Engineer: The target is a DUF4402 domain-containing protein from Flavobacteriaceae: MKKFTFILFALIAGTTFAQDEAKATATANAAADIVSPIGISAQQDLNFGKVANNTAGTVVVATDGTISASTLSQIGSTSPAAASFNATAANGFNYTIALPSSVTLSNGTEKITVDNFNHDAGASSQGTGSTQTIGVGATLNVAAEQATGNYKGKFDVTVTYE

The starting nanobody is: QVQLQESGGGLVQPGGSLRLSCTASESIDSLIQMGWYRQISGKERELVARIKIKTDITDYSDSVKGRFTITRDNTKNTVYLQMNSLKRGDTAVYYCNAQKQEGSDYSDIWGQGTQVTVSS

Predicted complex (target, then binder):
Amino acid sequence: MKKFTFILFALIAGTTFAQDEAKATATANAAADIVSPIGISAQQDLNFGKVANNTAGTVVVATDGTISASTLSQIGSTSPAAASFNATAANGFNYTIALPSSVTLSNGTEKITVDNFNHDAGASSQGTGSTQTIGVGATLNVAAEQATGNYKGKFDVTVTYE
Amino acid sequence: QVQLQESGGGLVQPGGSLRLSCTASESIDSLIQMGWYRQISGKERELVARIKIKTDITDYSDSVKGRFTITRDNTKNTVYLQMNSLKRGDTAVYYCNAQKQEGSDYSDIWGQGTQVTVSS
Repeated sequence: MKKFTFILFALIAGTTFAQDEAKATATANAAADIVSPIGISAQQDLNFGKVANNTAGTVVVATDGTISASTLSQIGSTSPAAASFNATAANGFNYTIALPSSVTLSNGTEKITVDNFNHDAGASSQGTGSTQTIGVGATLNVAAEQATGNYKGKFDVTVTYE
Repeated sequence: QVQLQESGGGLVQPGGSLRLSCTASESIDSLIQMGWYRQISGKERELVARIKIKTDITDYSDSVKGRFTITRDNTKNTVYLQMNSLKRGDTAVYYCNAQKQEGSDYSDIWGQGTQVTVSS
């Protein structure tokens, strides 16, 4: 019985299973993504050049600035141009590009419609950490006997992280 | 339907070079852009390099800028990725991508991928 009692003291002294119930610990992960702000700035304005009003038609400026799809011819020495934008987004992060469906240009009182906006960045884009150029084209719709003058307007290009 | 075929992947030592090729089954002249994405194991596909077909404007990920060069040969309907000064972190499956527009719709076309392994 003394040896058994001594062994019982050693077992009681080794009460590690009781210490296992004195404390419990669990682990969880935490994460965050800190990214550069998405940015965009205009670099070149959309310009449809100069056309006559004697016939209804279109000026189509492609994203590369070509006008071969137009039904109206340019008058004189003109330089139609696609719009160009510089976007910046964090390397490896996807973003989307939104264009208006249409906008209106005005010469003061008279209006003309620009529609069929398109860009050359595809269905989605991904940031590189550096500047990415976005070309933007559209269609100018000229009515027969459209009032003469200098038509001006604005349009927005919006970039958004996915 | 345009199809893309990659080639040129393989095993290379750090500091080495490889050239990837991507050949389209049809003329690339009507495409908006072509390029290369990569998928590092355990990560999402990331843009490596791309070129706009009509303007030759290029984009490079900062992770490869100065080491990789994208070029094209329209007569072969092919884009190339010259990869120099390869690092272990460049190990990935490399996918060719082409983007086209039909009216107001945009679409992506993907190749099958080619493995690049940088190991000593």

Analyst: Every structure and outcome here is a model's prediction, not an experimental finding.

Engineer: Numbering sequentially along each chain, the first round is Gln99Tyr in the binder's CDR3, where glutamine only grazes target Ala121, Gly122 and Ser124. Could you tell me whether it weakens binding?

Analyst: Predicted binding is stronger, in fact, and this becomes the baseline. Tyr99 rests against target Asp120 and Gly122, probably supplying packing that glutamine lacks. Other contacts shift too: binder Arg50 gains a hydrogen bond to the target's Ala121 backbone, and binder Tyr106 trades target His119 for Asn118.

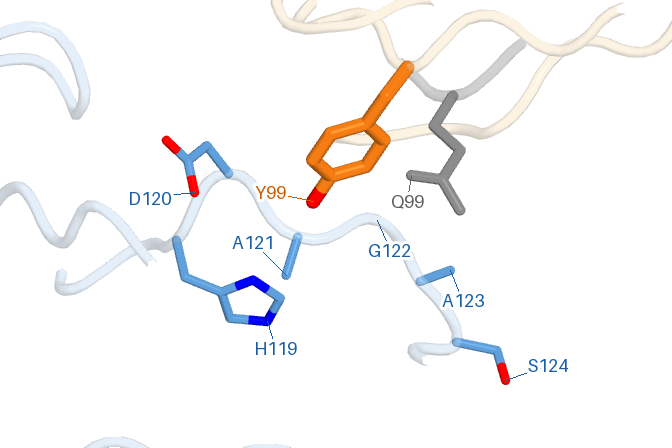
Gln99Tyr, with the old side chain gray, the new one orange and target residues His119 to Ser124 blue. The close-ups each come from a single predicted structure, whose polar contacts are dashed; only those that persist from model to model count as bonds in the text.

Engineer: Binder Asp59, in CDR2, lies against target Gln132. Would Asp59Arg lose grip?

Analyst: Yes, its predicted grip loosens sharply. No reliable bound arrangement emerges, so the cause is uncertain, but the longer side chain or the reversed charge may not suit this spot.

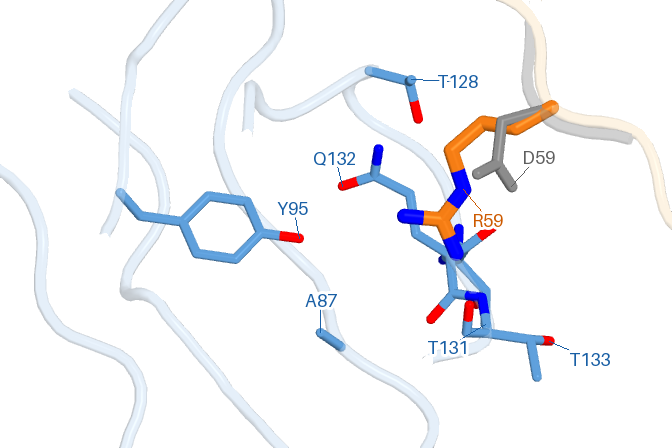
Asp59Arg, laid onto the earlier design's pose, near target Thr131, Gln132 and Thr133.

Engineer: Back to binder Tyr99, which touches target Asp120 and Gly122. Does Tyr99Asp make a better binder?

Analyst: By prediction it does, so Asp99 enters the baseline. It keeps the Gly122 contact, while binder Tyr106 leaves target Asn118 and recovers its hydrogen bond to the His119 backbone. Sitting against Gly122 may be what both replacements offer over glutamine, though the contacts don't clearly explain why aspartate beats tyrosine.

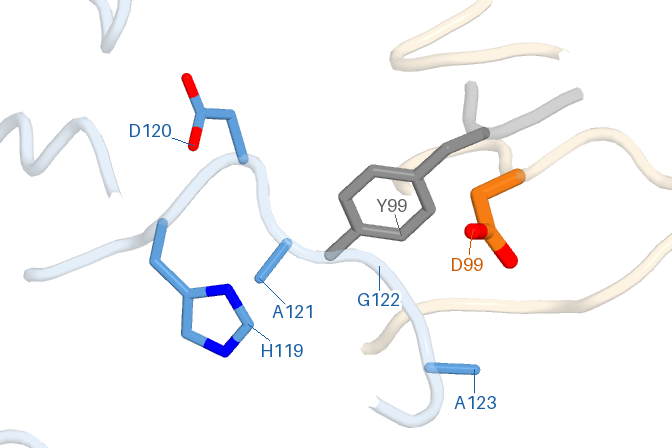
Tyr99Asp beside target residues His119 to Ala123.

Engineer: In CDR1, binder Gln33 hydrogen-bonds to the backbone of target Ala121. Is Gln33His stronger or weaker than the baseline?

Analyst: Neither, it is predicted to be about on par, and glutamine stays. Histidine makes the same backbone bond, which probably makes this an even exchange.

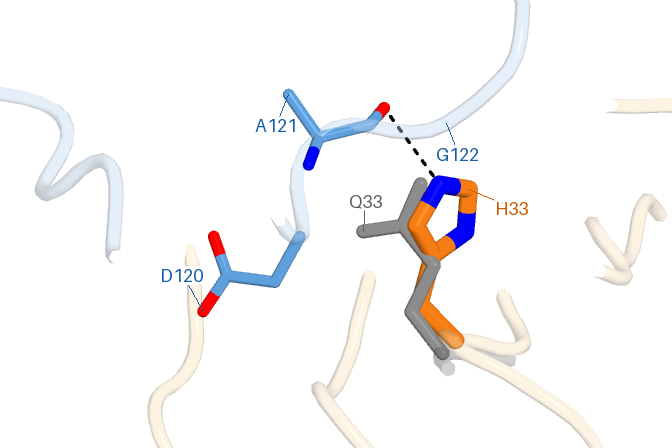
Gln33His with target Asp120, Ala121 and Gly122.

Engineer: Binder Lys52, in CDR2, lies against target Asp120, forms a salt bridge with it and hydrogen-bonds to the target's Thr133 backbone. I wonder whether Lys52Glu makes a weaker binder.

Analyst: Yes, far weaker in the prediction, with no dependable placement on the target. Glutamate cannot donate that hydrogen bond, and it likely turns attraction to Asp120 into repulsion.

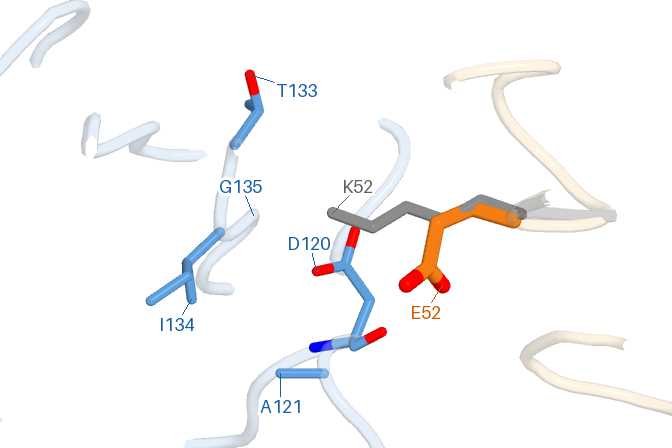
Lys52Glu, superimposed on the earlier design's pose, near target Asp120 and Thr133.

Engineer: In CDR3, binder Tyr106 hydrogen-bonds to the target's His119 backbone and covers His119, Gly122 and Ala123. Would Tyr106Ile loosen the grip?

Analyst: Yes, the modelled grip loosens. Ile106 reaches only Ala123, which binder Asp108 now also touches. A shorter, branched side chain apparently cannot span this loop as a flat ring does.

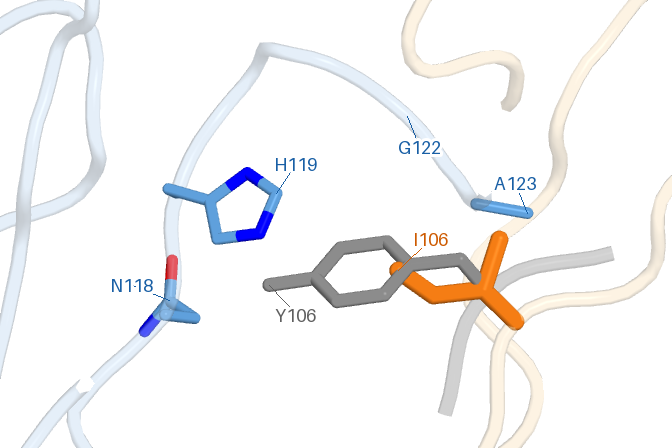
Tyr106Ile with target Asn118, His119, Gly122 and Ala123.

Engineer: Does Lys52Asn improve the binder? It replaces the lysine that links target Asp120 and Thr133 with a neutral side chain.

Analyst: No, predicted binding is far worse, and no convincing complex forms. Since a neutral residue fails as well as an acidic one, repulsion alone seems an insufficient explanation. Lysine's positive charge and reach probably matter in themselves.

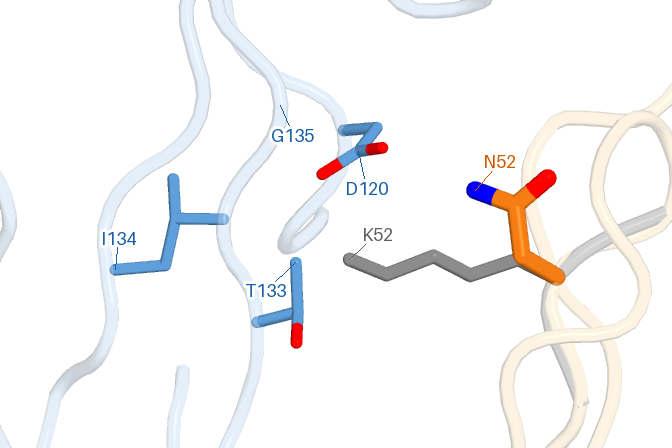
Lys52Asn, placed on the earlier design's pose, near target Asp120 and Thr133 to Gly135.

Engineer: Binder Asp105, in CDR3, has no lasting contact with the target. Is Asp105Thr stronger or weaker?

Analyst: Neither, its computed binding is level with the baseline, which stays as it is. Threonine also makes no persistent contact, so the target probably senses little change.

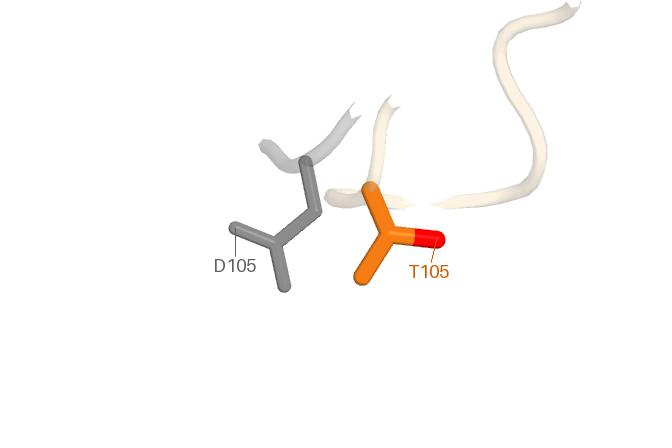
Asp105Thr, with no target residue close enough to be drawn.

Engineer: This round is Gln33Leu, replacing the binder glutamine that bonds to the target's Ala121 backbone. Might that weaken binding?

Analyst: It is actually predicted to strengthen it, and Leu33 joins Asp99 in the baseline. Leucine nestles against Ala121, and binder Gln101 gains a hydrogen bond to target Asn118. Nonpolar packing on alanine may be worth more than the bond from glutamine or histidine, since polar groups must shed water to pair up.

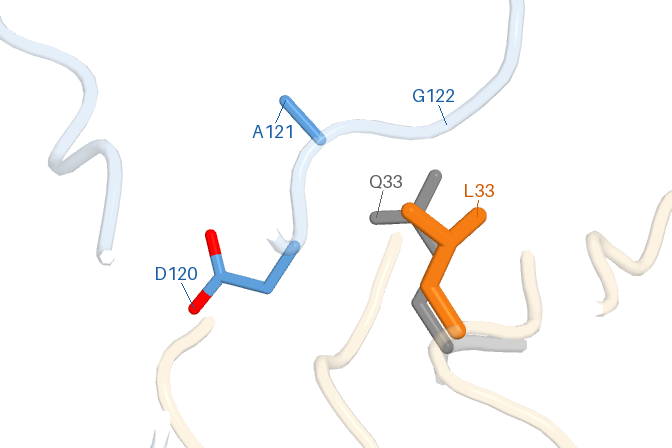
Gln33Leu beside target Asp120, Ala121 and Gly122.

Engineer: Binder Arg50, in CDR2, hydrogen-bonds to the backbone of target Ala121. If Arg50Glu were made, would it lose grip?

Analyst: Yes, a looser grip is expected. Glu50 loses that bond and only brushes target Gln132. Its negative charge may be unwelcome near target Asp120.

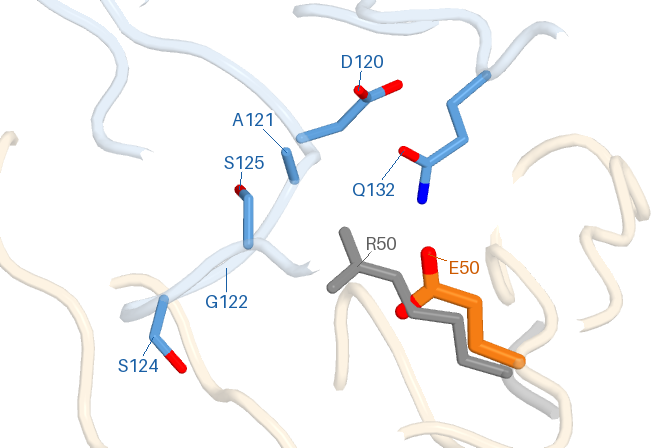
Arg50Glu among target Asp120, Ala121, Ser125 and Gln132.

Engineer: Does Arg50Trp, replacing that same arginine and its bond to target Ala121, make a better binder?

Analyst: No, a much worse one by prediction. The binder finds no trustworthy position on the target, perhaps because the rigid, bulky ring cannot fit where flexible arginine does.

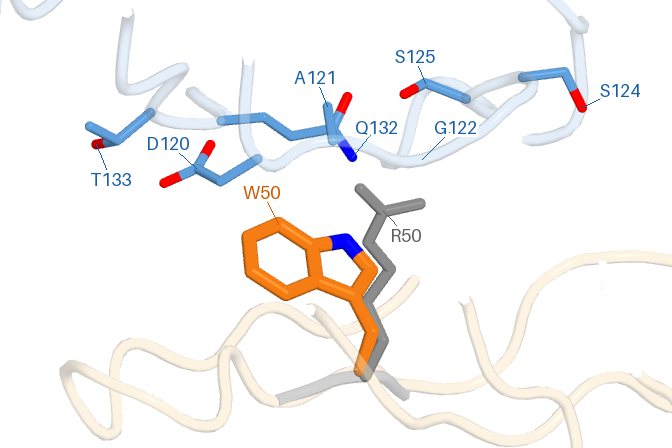
Arg50Trp, laid onto the earlier design's pose, near target Asp120, Ala121, Ser125 and Gln132.

Engineer: Tyr106Phe removes the hydroxyl from the binder tyrosine that bonds to target His119 and lies across its loop. Stronger or weaker than the baseline?

Analyst: About equal in predicted strength, so tyrosine remains. Phe106 lacks the hydrogen bond but still covers target His119, Gly122 and Ala123. Taken with isoleucine's result, this suggests the ring matters more than the hydroxyl.

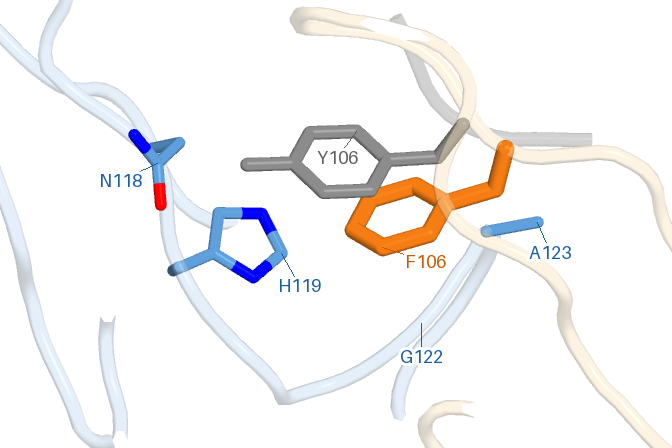
Tyr106Phe beside target Asn118, His119, Gly122 and Ala123.

Engineer: Binder Ser104, in CDR3, hydrogen-bonds to the target's Phe117 backbone. Can you tell me whether Ser104Gly binds more weakly?

Analyst: Not more weakly, just equivalently in the prediction, and serine is kept. Glycine makes no stable contact, so serine's bond probably adds little over what water provides.

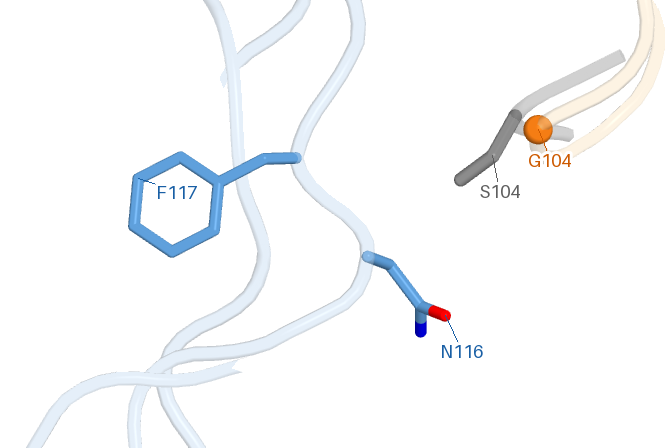
Ser104Gly with target Asn116 and Phe117.

Engineer: Would the binder lose grip with Arg50Thr, which puts a short side chain where arginine reaches the target's Ala121 backbone?

Analyst: No, its modelled grip stays about the same, and the baseline keeps arginine. Thr50 has no sustained target contact, though binder Asp108 settles against target Ala123. Arginine's bond thus looks dispensable, and the losses with glutamate and tryptophan more likely come from negative charge and bulk.

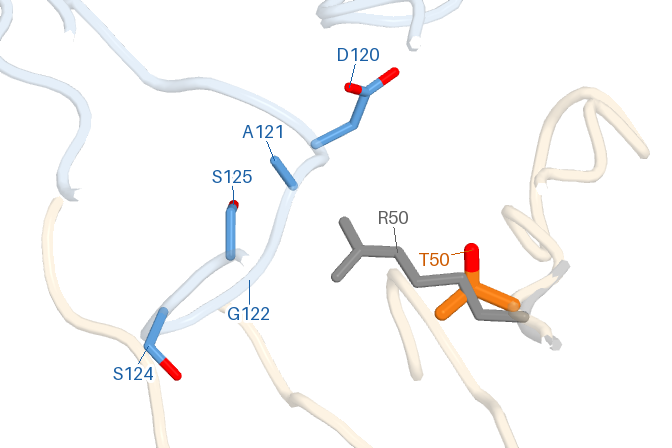
Arg50Thr near target Asp120, Ala121, Gly122, Ser124 and Ser125.

Engineer: Binder Asp108, in CDR3, just skims target Ala123 and Ser124. Does Asp108Val make a better binder?

Analyst: No, predicted binding is essentially no different, and the edit is not kept. Valine only grazes Ala123, so this position seems too peripheral for the swap to matter.

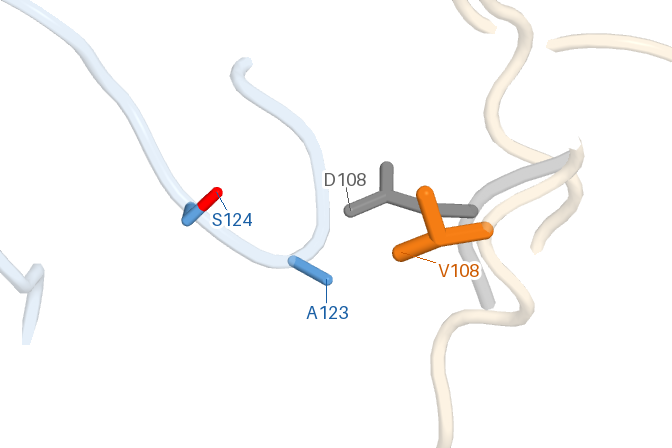
Asp108Val with target Ala123 and Ser124.

Engineer: Which design comes out best overall?

Analyst: The one carrying Gln33Leu and Gln99Asp, which is predicted to bind far better than the start, with a confidently modelled interface: QVQLQESGGGLVQPGGSLRLSCTASESIDSLILMGWYRQISGKERELVARIKIKTDITDYSDSVKGRFTITRDNTKNTVYLQMNSLKRGDTAVYYCNADKQEGSDYSDIWGQGTQVTVSS

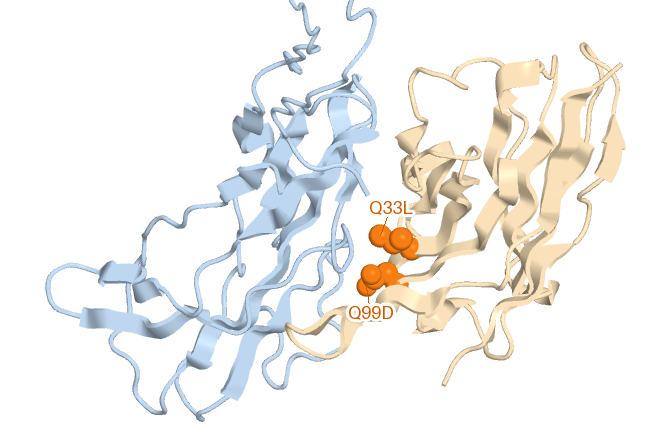
The whole final complex, with the target pale blue, the binder pale orange and the changed side chains, Leu33 and Asp99, as orange spheres.

Engineer: What does this target want from a binder?

Analyst: The predictions favor close cover of the target loop from His119 to Ala123. On the binder, that means lysine at 52 to pair with target Asp120, and an aromatic ring at 106 across target His119, Gly122 and Ala123. They also favor nonpolar leucine at 33 against target Ala121, and a side chain at 99 that meets target Gly122, with aspartate the best of those tried.

Binder framework residues Arg45, Leu47, Asp62 and Lys65 add hydrogen bonds along target Gln126 to Ser130, although no edit tests their worth. Binder positions 104, 105 and 108 tolerate the edits tried without benefit.

The predictions argue against glutamate or asparagine at binder position 52, against giving up the ring at 106, and against arginine in place of Asp59 beside target Gln132. At position 50 they accept arginine or a small threonine, but disfavor acidic glutamate and especially bulky tryptophan.